# Fitting a nanobody to the FAS1 domain of CTB11

How do you grip a surface that is part grease and part polar chemistry? That is the problem posed by a site on the FAS1 domain of CTB11, a fasciclin-like arabinogalactan protein from Cercospora beticola. Its helices present leucine, isoleucine and methionine alongside glutamine and serine, while a nearby loop adds an aspartate. Burying oily groups is generally favorable, but polar groups that lose their water need new partners.

The target sequence: LPHNISETARLGGMTEFLNLLERSDSVARLESLSDVTIFIPQDEALAKLQPILDMLTSEQLKSVVAQHAVPNRVLYQSLFDGVETLETLDGSTLRIRRGKRGEIFVNGAEVVRTDLLLYGGVAHLIDGAL

The starting binder, a 121-residue nanobody: EVQLVESGGRLVRTGGSLRLSCAASGFTSSIIVMGWFRQAPGKEREVVAAIHIIVDSTWHADFVKGRFTISRDNAKNTVYLQMNSLKPEDTAVYYCAALAQESPTIIRSYWGQGTQVTVSS

Modelled complex:
Amino acid sequence: LPHNISETARLGGMTEFLNLLERSDSVARLESLSDVTIFIPQDEALAKLQPILDMLTSEQLKSVVAQHAVPNRVLYQSLFDGVETLETLDGSTLRIRRGKRGEIFVNGAEVVRTDLLLYGGVAHLIDGAL
Amino acid sequence: EVQLVESGGRLVRTGGSLRLSCAASGFTSSIIVMGWFRQAPGKEREVVAAIHIIVDSTWHADFVKGRFTISRDNAKNTVYLQMNSLKPEDTAVYYCAALAQESPTIIRSYWGQGTQVTVSS
């Protein structure tokens, strides 16, 4: 069985992202989505932003989390071709770019691991926060 | 149009002081946090200091504590970074960044273009 978002983060060692979901009380919202693509920042990337995140309220952290989720789209790595923008859960826009060697960038963050299967969607690991 | 404009970066000698400024303009929304990041050649961008615009709480990275101070103008969307006792390892491009509340549910980040600080031995 595919895992939900929190189980996937836990099993994948995505400790800082799981902490962010818990601090923002976002687990239920993300797990209620039935067709979703989630971009998960690596622990190293989130740790570097922790001083900023610590200044935010739980409500504001919900907005940060929502920037990483694209509802109503399940975008496996192979489906990125021809996609220039994506709308996030909070209504902001992510810009997709390809590098010279076929890298995939989302708002300048590189996708470093693709196609982490979720119940109801897919996750991709990125080397920065959105 | 929304802009963050840094100024004040230049060449200074070891032990010297420098004050960076960041002016925010064009924001129709409330700025929540402003901060300074730096990126040295061959290194990743790192947060140097941050200030919460409403509460006025500040944070400084351990590698600059006692030497750098973030502050802001009371009535403006301008922040400063006072840098004292500068060392060659402080050489970097310094970026201003802001988080703004665009709507009740949307927070957006903004970045300046950077200002070069070079500390000579």

All structures and binding effects here are computed estimates, which only experiments could confirm. Residues are numbered sequentially along each chain, not by an antibody scheme, and CDR1, CDR2 and CDR3 are the binder's variable loops. Each variant is built on, and compared with, the best design so far: the incumbent.

## T58→W/W59→V/I107→S

Problem: How would you describe the impact of T58→W/W59→V/I107→S on binding?

Solution: Strongly negative, by prediction. In the starting binder, W59 in CDR2 rests on target P51, I107 in CDR3 lies against target Q60 and S63, and T58 only grazes target M55. The variant cannot be placed reliably on the target. Shrinking two packing side chains is a plausible cause, though the three edits cannot be separated.

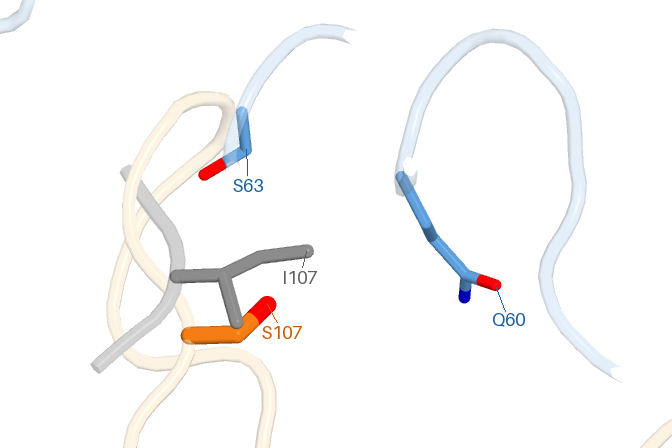
I107→S beside target Q60 and S63, with the old side chain gray, the new one orange and target residues blue. In every panel, a dashed line is a polar contact in that particular model; the discussion ignores those that don't recur across predictions.

## S57→M/T58→F/I106→H

Problem: Rank S57→M/T58→F/I106→H against the incumbent: which is predicted to bind more strongly?

Solution: Neither; they look equivalent, so the starting design stays. In CDR2, the new M57 packs against target M55, which serine only brushed, while F58 remains peripheral. In CDR3, H106 keeps the contact with target D90 and adds a hydrogen bond to it. Losses may offset these gains, since binder I107 no longer leans on target S63.

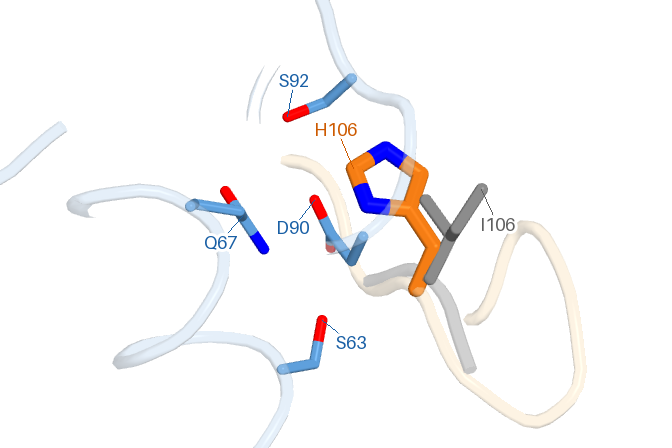
I106→H with target S63, Q67, D90 and S92.

## H52→N

Problem: Will H52→N let the binder engage the target more strongly?

Solution: Yes, the prediction is stronger binding, and this variant becomes the incumbent. The CDR2 histidine sat against target M55; asparagine hydrogen-bonds to that residue's backbone. Binder I106 also picks up contact with target S92. A compact amide may simply fit here more comfortably than a ring.

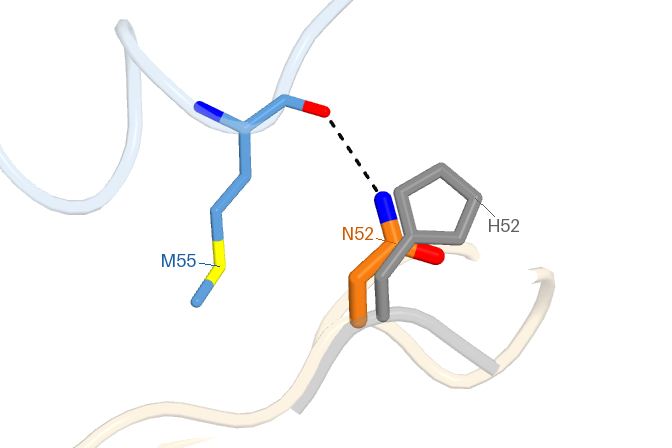
H52→N next to target M55.

## S109→R

Problem: Does the S109→R variant hold on to the target more tightly?

Solution: Seemingly not; its predicted grip stays similar, and the edit is dropped. S109 in CDR3 has no steady partner, whereas arginine reaches the backbone of target A129 with a hydrogen bond. That bond may only just repay the cost of pinning down a long, flexible side chain.

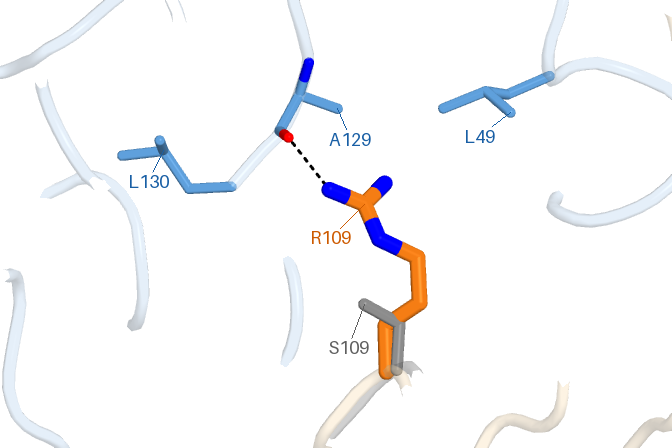
S109→R with target L49, A129 and L130.

## Q101→S/T105→S/S109→R

Problem: What is the impact of the CDR3 edits Q101→S/T105→S/S109→R on predicted binding?

Solution: Negative, most likely, so the incumbent stands. Shortening binder Q101 removes its light touch on target Q60 and S63. Binder S105 keeps the backbone hydrogen bond with target S63 but loses threonine's packing against target D90, and R109 merely skims target A129 and L130. Binder V47 and I106 also lose contacts, suggesting a generally looser fit.

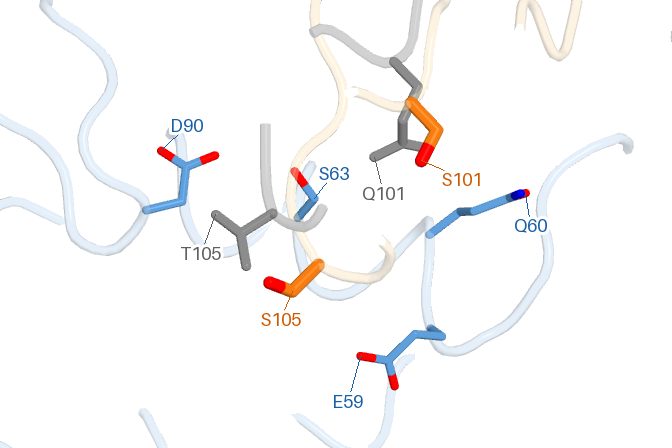
T105→S and Q101→S near target E59, Q60, S63 and D90.

## S57→T/L99→I/T105→S

Problem: Rank S57→T/L99→I/T105→S against the incumbent: which binds more strongly?

Solution: The variant appears stronger in the prediction, and all three edits carry forward. Locally, little improves: binder T57 still grazes target M55, I99 in CDR3 meets target L56 as leucine did, and S105 loosens its contacts with target S63 and D90.

The gains appear elsewhere. Binder V47 now meets target I52, binder Q101 hydrogen-bonds to target Q60, and binder I107 reaches target L56. The interface seems to resettle, though this variant alone cannot say which edit is responsible.

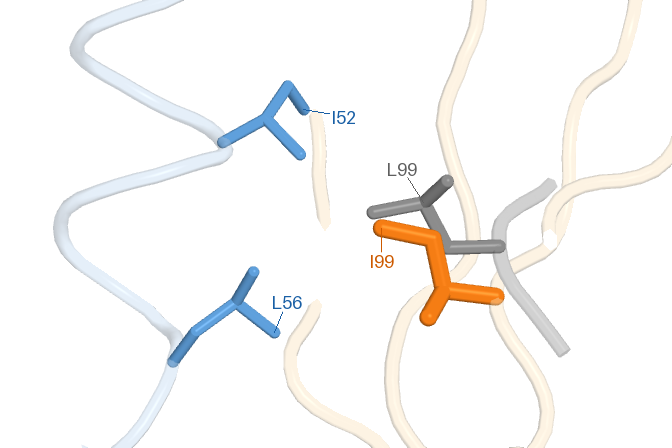
L99→I beside target I52 and L56.

## R108→Y

Problem: Will R108→Y let the binder engage the target more strongly?

Solution: No, it is predicted to bind far less strongly, and is discarded. R108 in CDR3 forms a salt bridge with target D90, hydrogen-bonds to that residue's backbone and lies against target S92. With tyrosine, no dependable binding pose emerges. A neutral ring presumably cannot replace arginine's positive charge and array of hydrogen-bond donors.

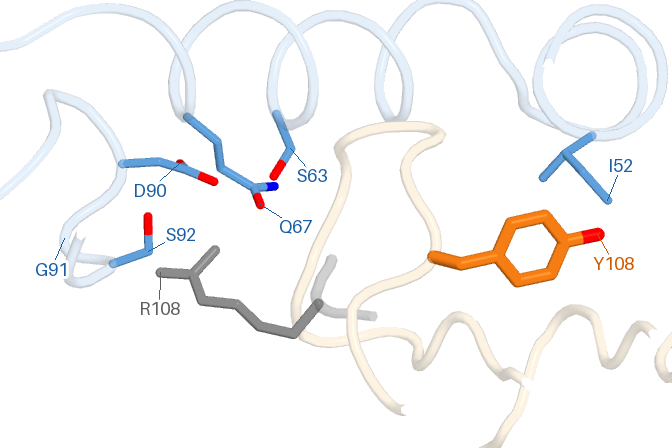
R108→Y laid onto the incumbent's pose, with target residues including D90, G91 and S92.

## I107→S

Problem: Does the I107→S variant hold on more tightly?

Solution: Seemingly not; its modelled grip loosens drastically, and isoleucine stays. Binder I107 packs against target L56 and Q60 and makes backbone hydrogen bonds with target S63 and Q67. Serine offers the same backbone groups, yet the variant finds no convincing placement. The nonpolar side chain probably helps seat the loop so that those bonds can form.

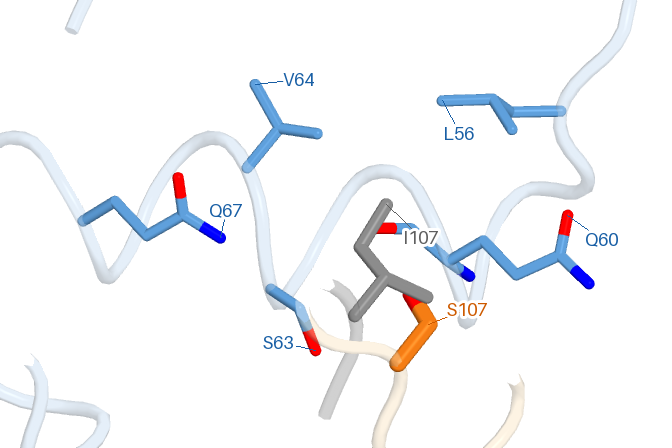
I107→S among target L56, Q60, S63, V64 and Q67.

## R108→W

Problem: How would you describe the impact of R108→W on predicted binding?

Solution: Severely negative, most likely, so arginine is kept. Tryptophan offers a broad surface and a hydrogen-bond donor, but cannot form the salt bridge with target D90, and the pose becomes uncertain. Together with the tyrosine result, this suggests that aromatic bulk is no substitute for arginine's charge and shape.

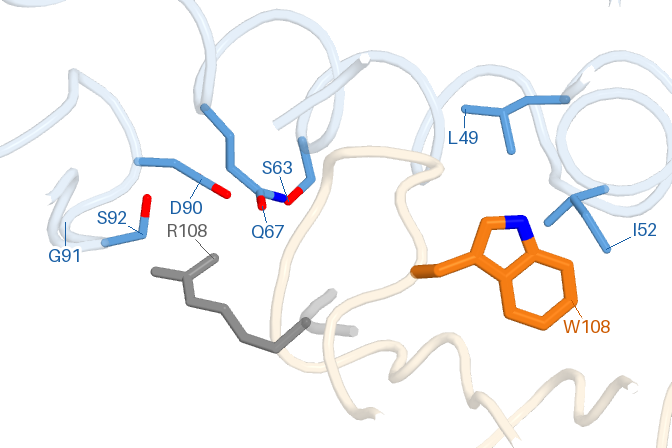
R108→W laid onto the incumbent's pose, with target residues including Q67, D90 and S92.

## I32→Y/Q101→N/I106→H

Problem: Which binds more strongly, I32→Y/Q101→N/I106→H or the incumbent?

Solution: The incumbent is predicted to, and it keeps its place. In CDR1, Y32 adds target L56 to the existing contact with target Q60. Binder N101 preserves the hydrogen bond to that glutamine, and H106 adds bonds to the side chain and backbone of target D90. Binder N52 does lose its bond to the backbone of target M55, but the contacts do not clearly explain the decline.

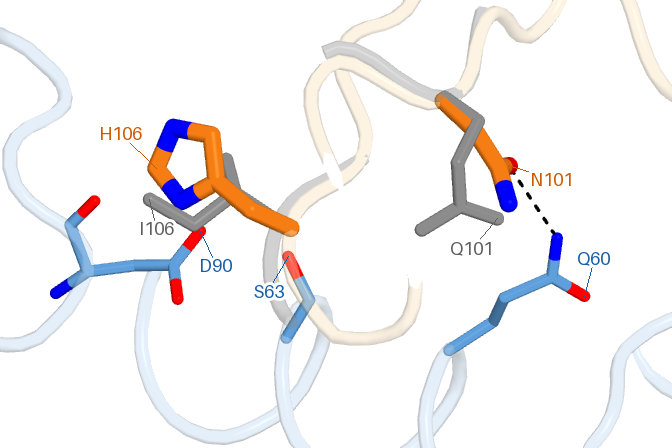
I106→H and Q101→N with target Q60, S63 and D90.

## I99→L

Problem: Will I99→L let the binder engage the target more strongly?

Solution: No, less strongly by prediction, so I99 stays. Both isomers touch target L56, but leucine undoes the contacts that binder V47, Q101 and I107 had gained with target I52, Q60 and L56, respectively. Renewed contacts with target S63 and D90 do not compensate. This reversal isolates position 99, where isoleucine's branch close to the backbone may help position the surrounding interface.

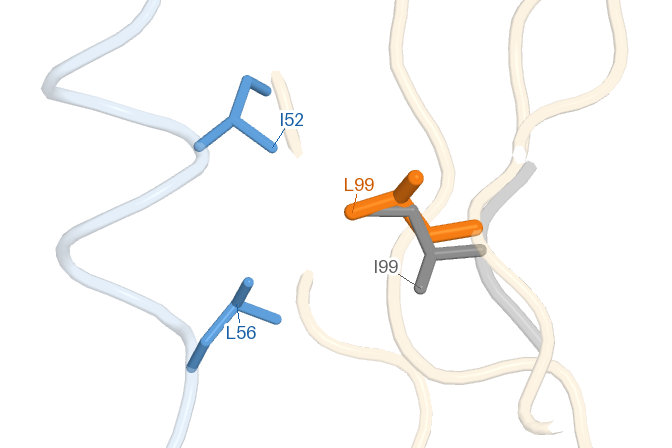
I99→L beside target I52 and L56.

## V55→E/A100→R

Problem: Does the V55→E/A100→R variant hold on to the target more tightly?

Solution: Seemingly yes; its computed grip improves, and it becomes the incumbent. Neither binder position, 55 in CDR2 or 100 in CDR3, steadily touches the target before or after, so contacts do not explain the gain. The new charges might affect loop shape or longer-range electrostatics. Binder N52 even loses its hydrogen bond to the backbone of target M55, suggesting that this bond is dispensable.

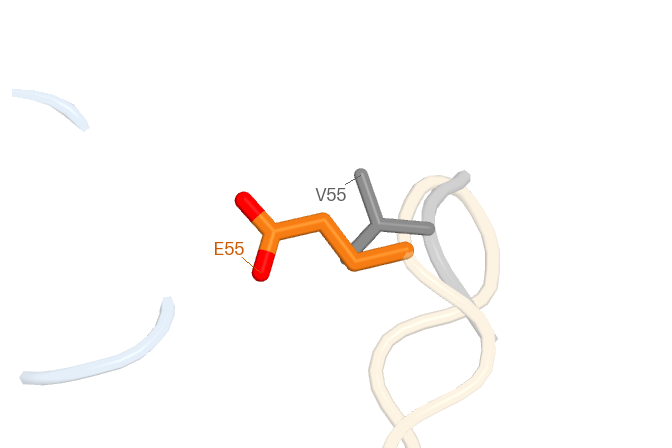
V55→E on the binder, with no target residue close enough to be drawn.

## V33→F/I106→K

Problem: How would you describe the impact of V33→F/I106→K on binding?

Solution: It is predicted to be strongly negative, and neither edit is kept. In CDR1, F33 contacts target M55 as valine did, while binder K106 stays against target D90 and adds a hydrogen bond to its backbone. Target M55 loses contact with binder N52 and gains it with binder W59. The larger ring may disturb packing around the methionine, but the lysine could also be responsible.

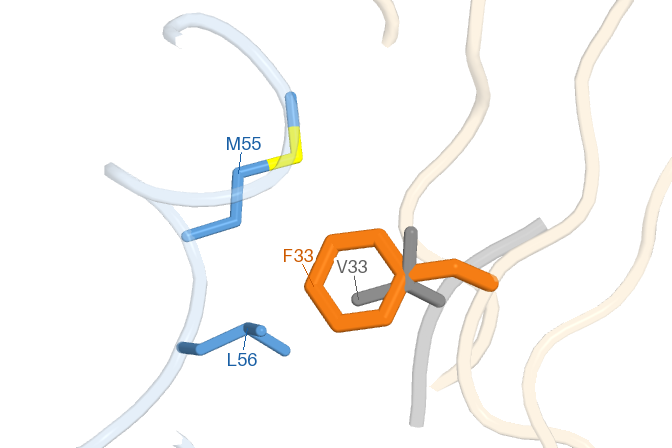
V33→F next to target M55 and L56.

## N52→W

Problem: Rank N52→W against the incumbent: which is expected to bind more strongly?

Solution: The incumbent, by a wide margin, so N52 remains. Asparagine nestles against target M55, whereas the tryptophan variant has no well-defined pose. With asparagine favored over both histidine and tryptophan, the likely lesson is that space here is limited.

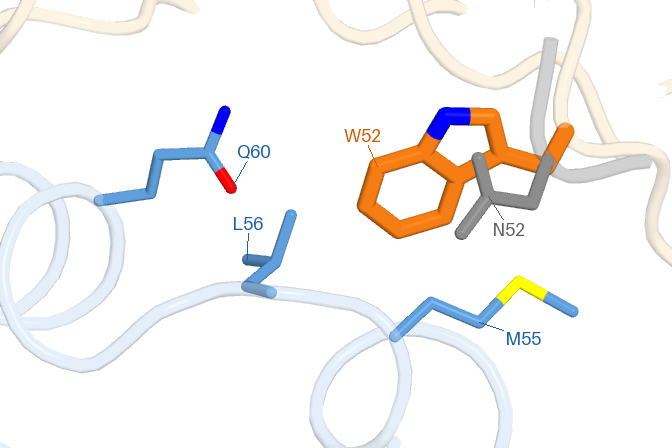
N52→W with target M55, L56 and Q60.

## I106→H/I107→F/R108→Y

Problem: Will I106→H/I107→F/R108→Y let the binder engage the target more strongly?

Solution: No, far less strongly in the prediction, and the incumbent stands. This CDR3 stretch normally spans the target from L56 and Q60 to D90 and S92. With three rings in its place, the binder cannot be positioned with confidence. R108→Y alone had that effect earlier, so little can be concluded about the other two edits.

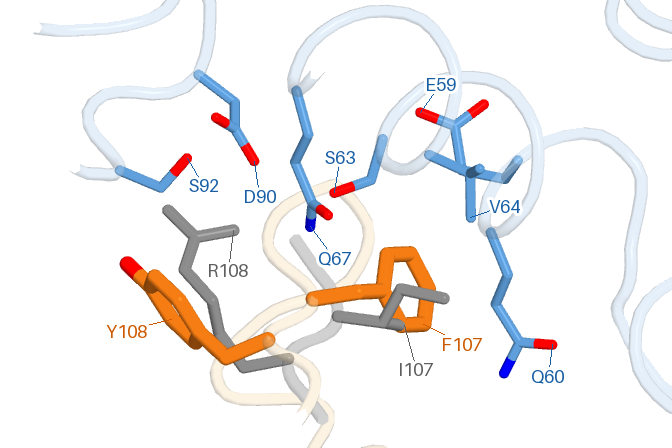
I107→F and R108→Y with target residues including Q60, S63, Q67 and D90.

## I107→V

Problem: Does the I107→V variant hold on to the target more tightly?

Solution: Seemingly not; its predicted grip stays similar, and I107 is retained. Valine gives up contact with target L56 but preserves the packing against target Q60 and the backbone hydrogen bonds with target S63 and Q67. Unlike serine, a slightly smaller branched hydrocarbon appears sufficient to seat the loop.

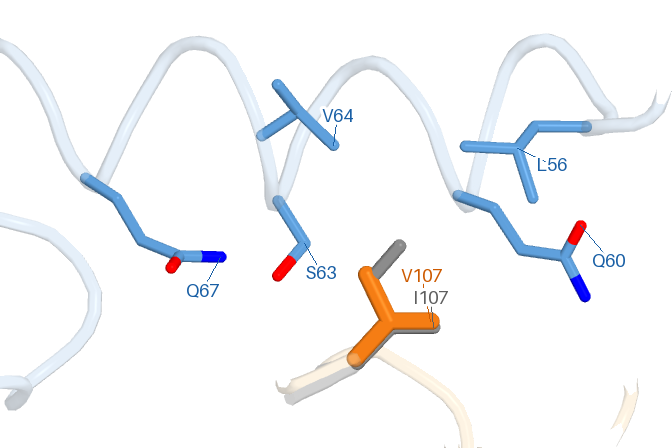
I107→V among target L56, Q60, S63, V64 and Q67.

## What this target wants

The best design carries H52→N/V55→E/S57→T/L99→I/A100→R/T105→S. It is predicted to bind far better than the starting nanobody, with a confidently modelled interface.

Its sequence: EVQLVESGGRLVRTGGSLRLSCAASGFTSSIIVMGWFRQAPGKEREVVAAINIIEDTTWHADFVKGRFTISRDNAKNTVYLQMNSLKPEDTAVYYCAAIRQESPSIIRSYWGQGTQVTVSS

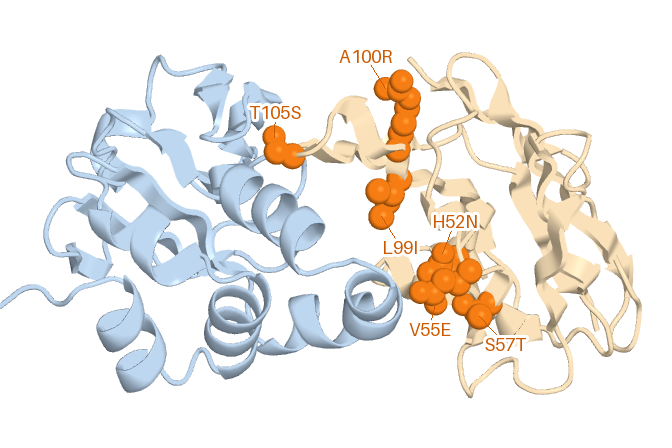
The final complex, with the target pale blue, the binder pale orange and side chains that differ from the start as orange spheres.

The predictions favor a CDR3 that pairs charge with compact hydrophobic packing. That means arginine at binder position 108, facing target D90, and isoleucine or valine at 107, against target Q60. At 99 they prefer isoleucine to leucine, a choice that comes with a hydrogen bond from binder Q101 to target Q60.

Around target M55, the favored design uses the binder's small V33, A50 and N52. Binder W59 covers target P51, and binder I32 and I106 meet target Q60 and D90. Framework residues F37 and V47 rest on target L49 and I52, while binder E44 forms a salt bridge with target K48, though no variant tests these three. The binder's E55 and R100 are favored as a pair, for reasons the contacts leave open.

The predictions argue against tryptophan at binder position 52, serine at 107, tyrosine or tryptophan at 108, and the combination V33→F/I106→K. They also give little reason to chase hydrogen bonds for their own sake: no variant that adds one from position 106 or 109 improves on its incumbent.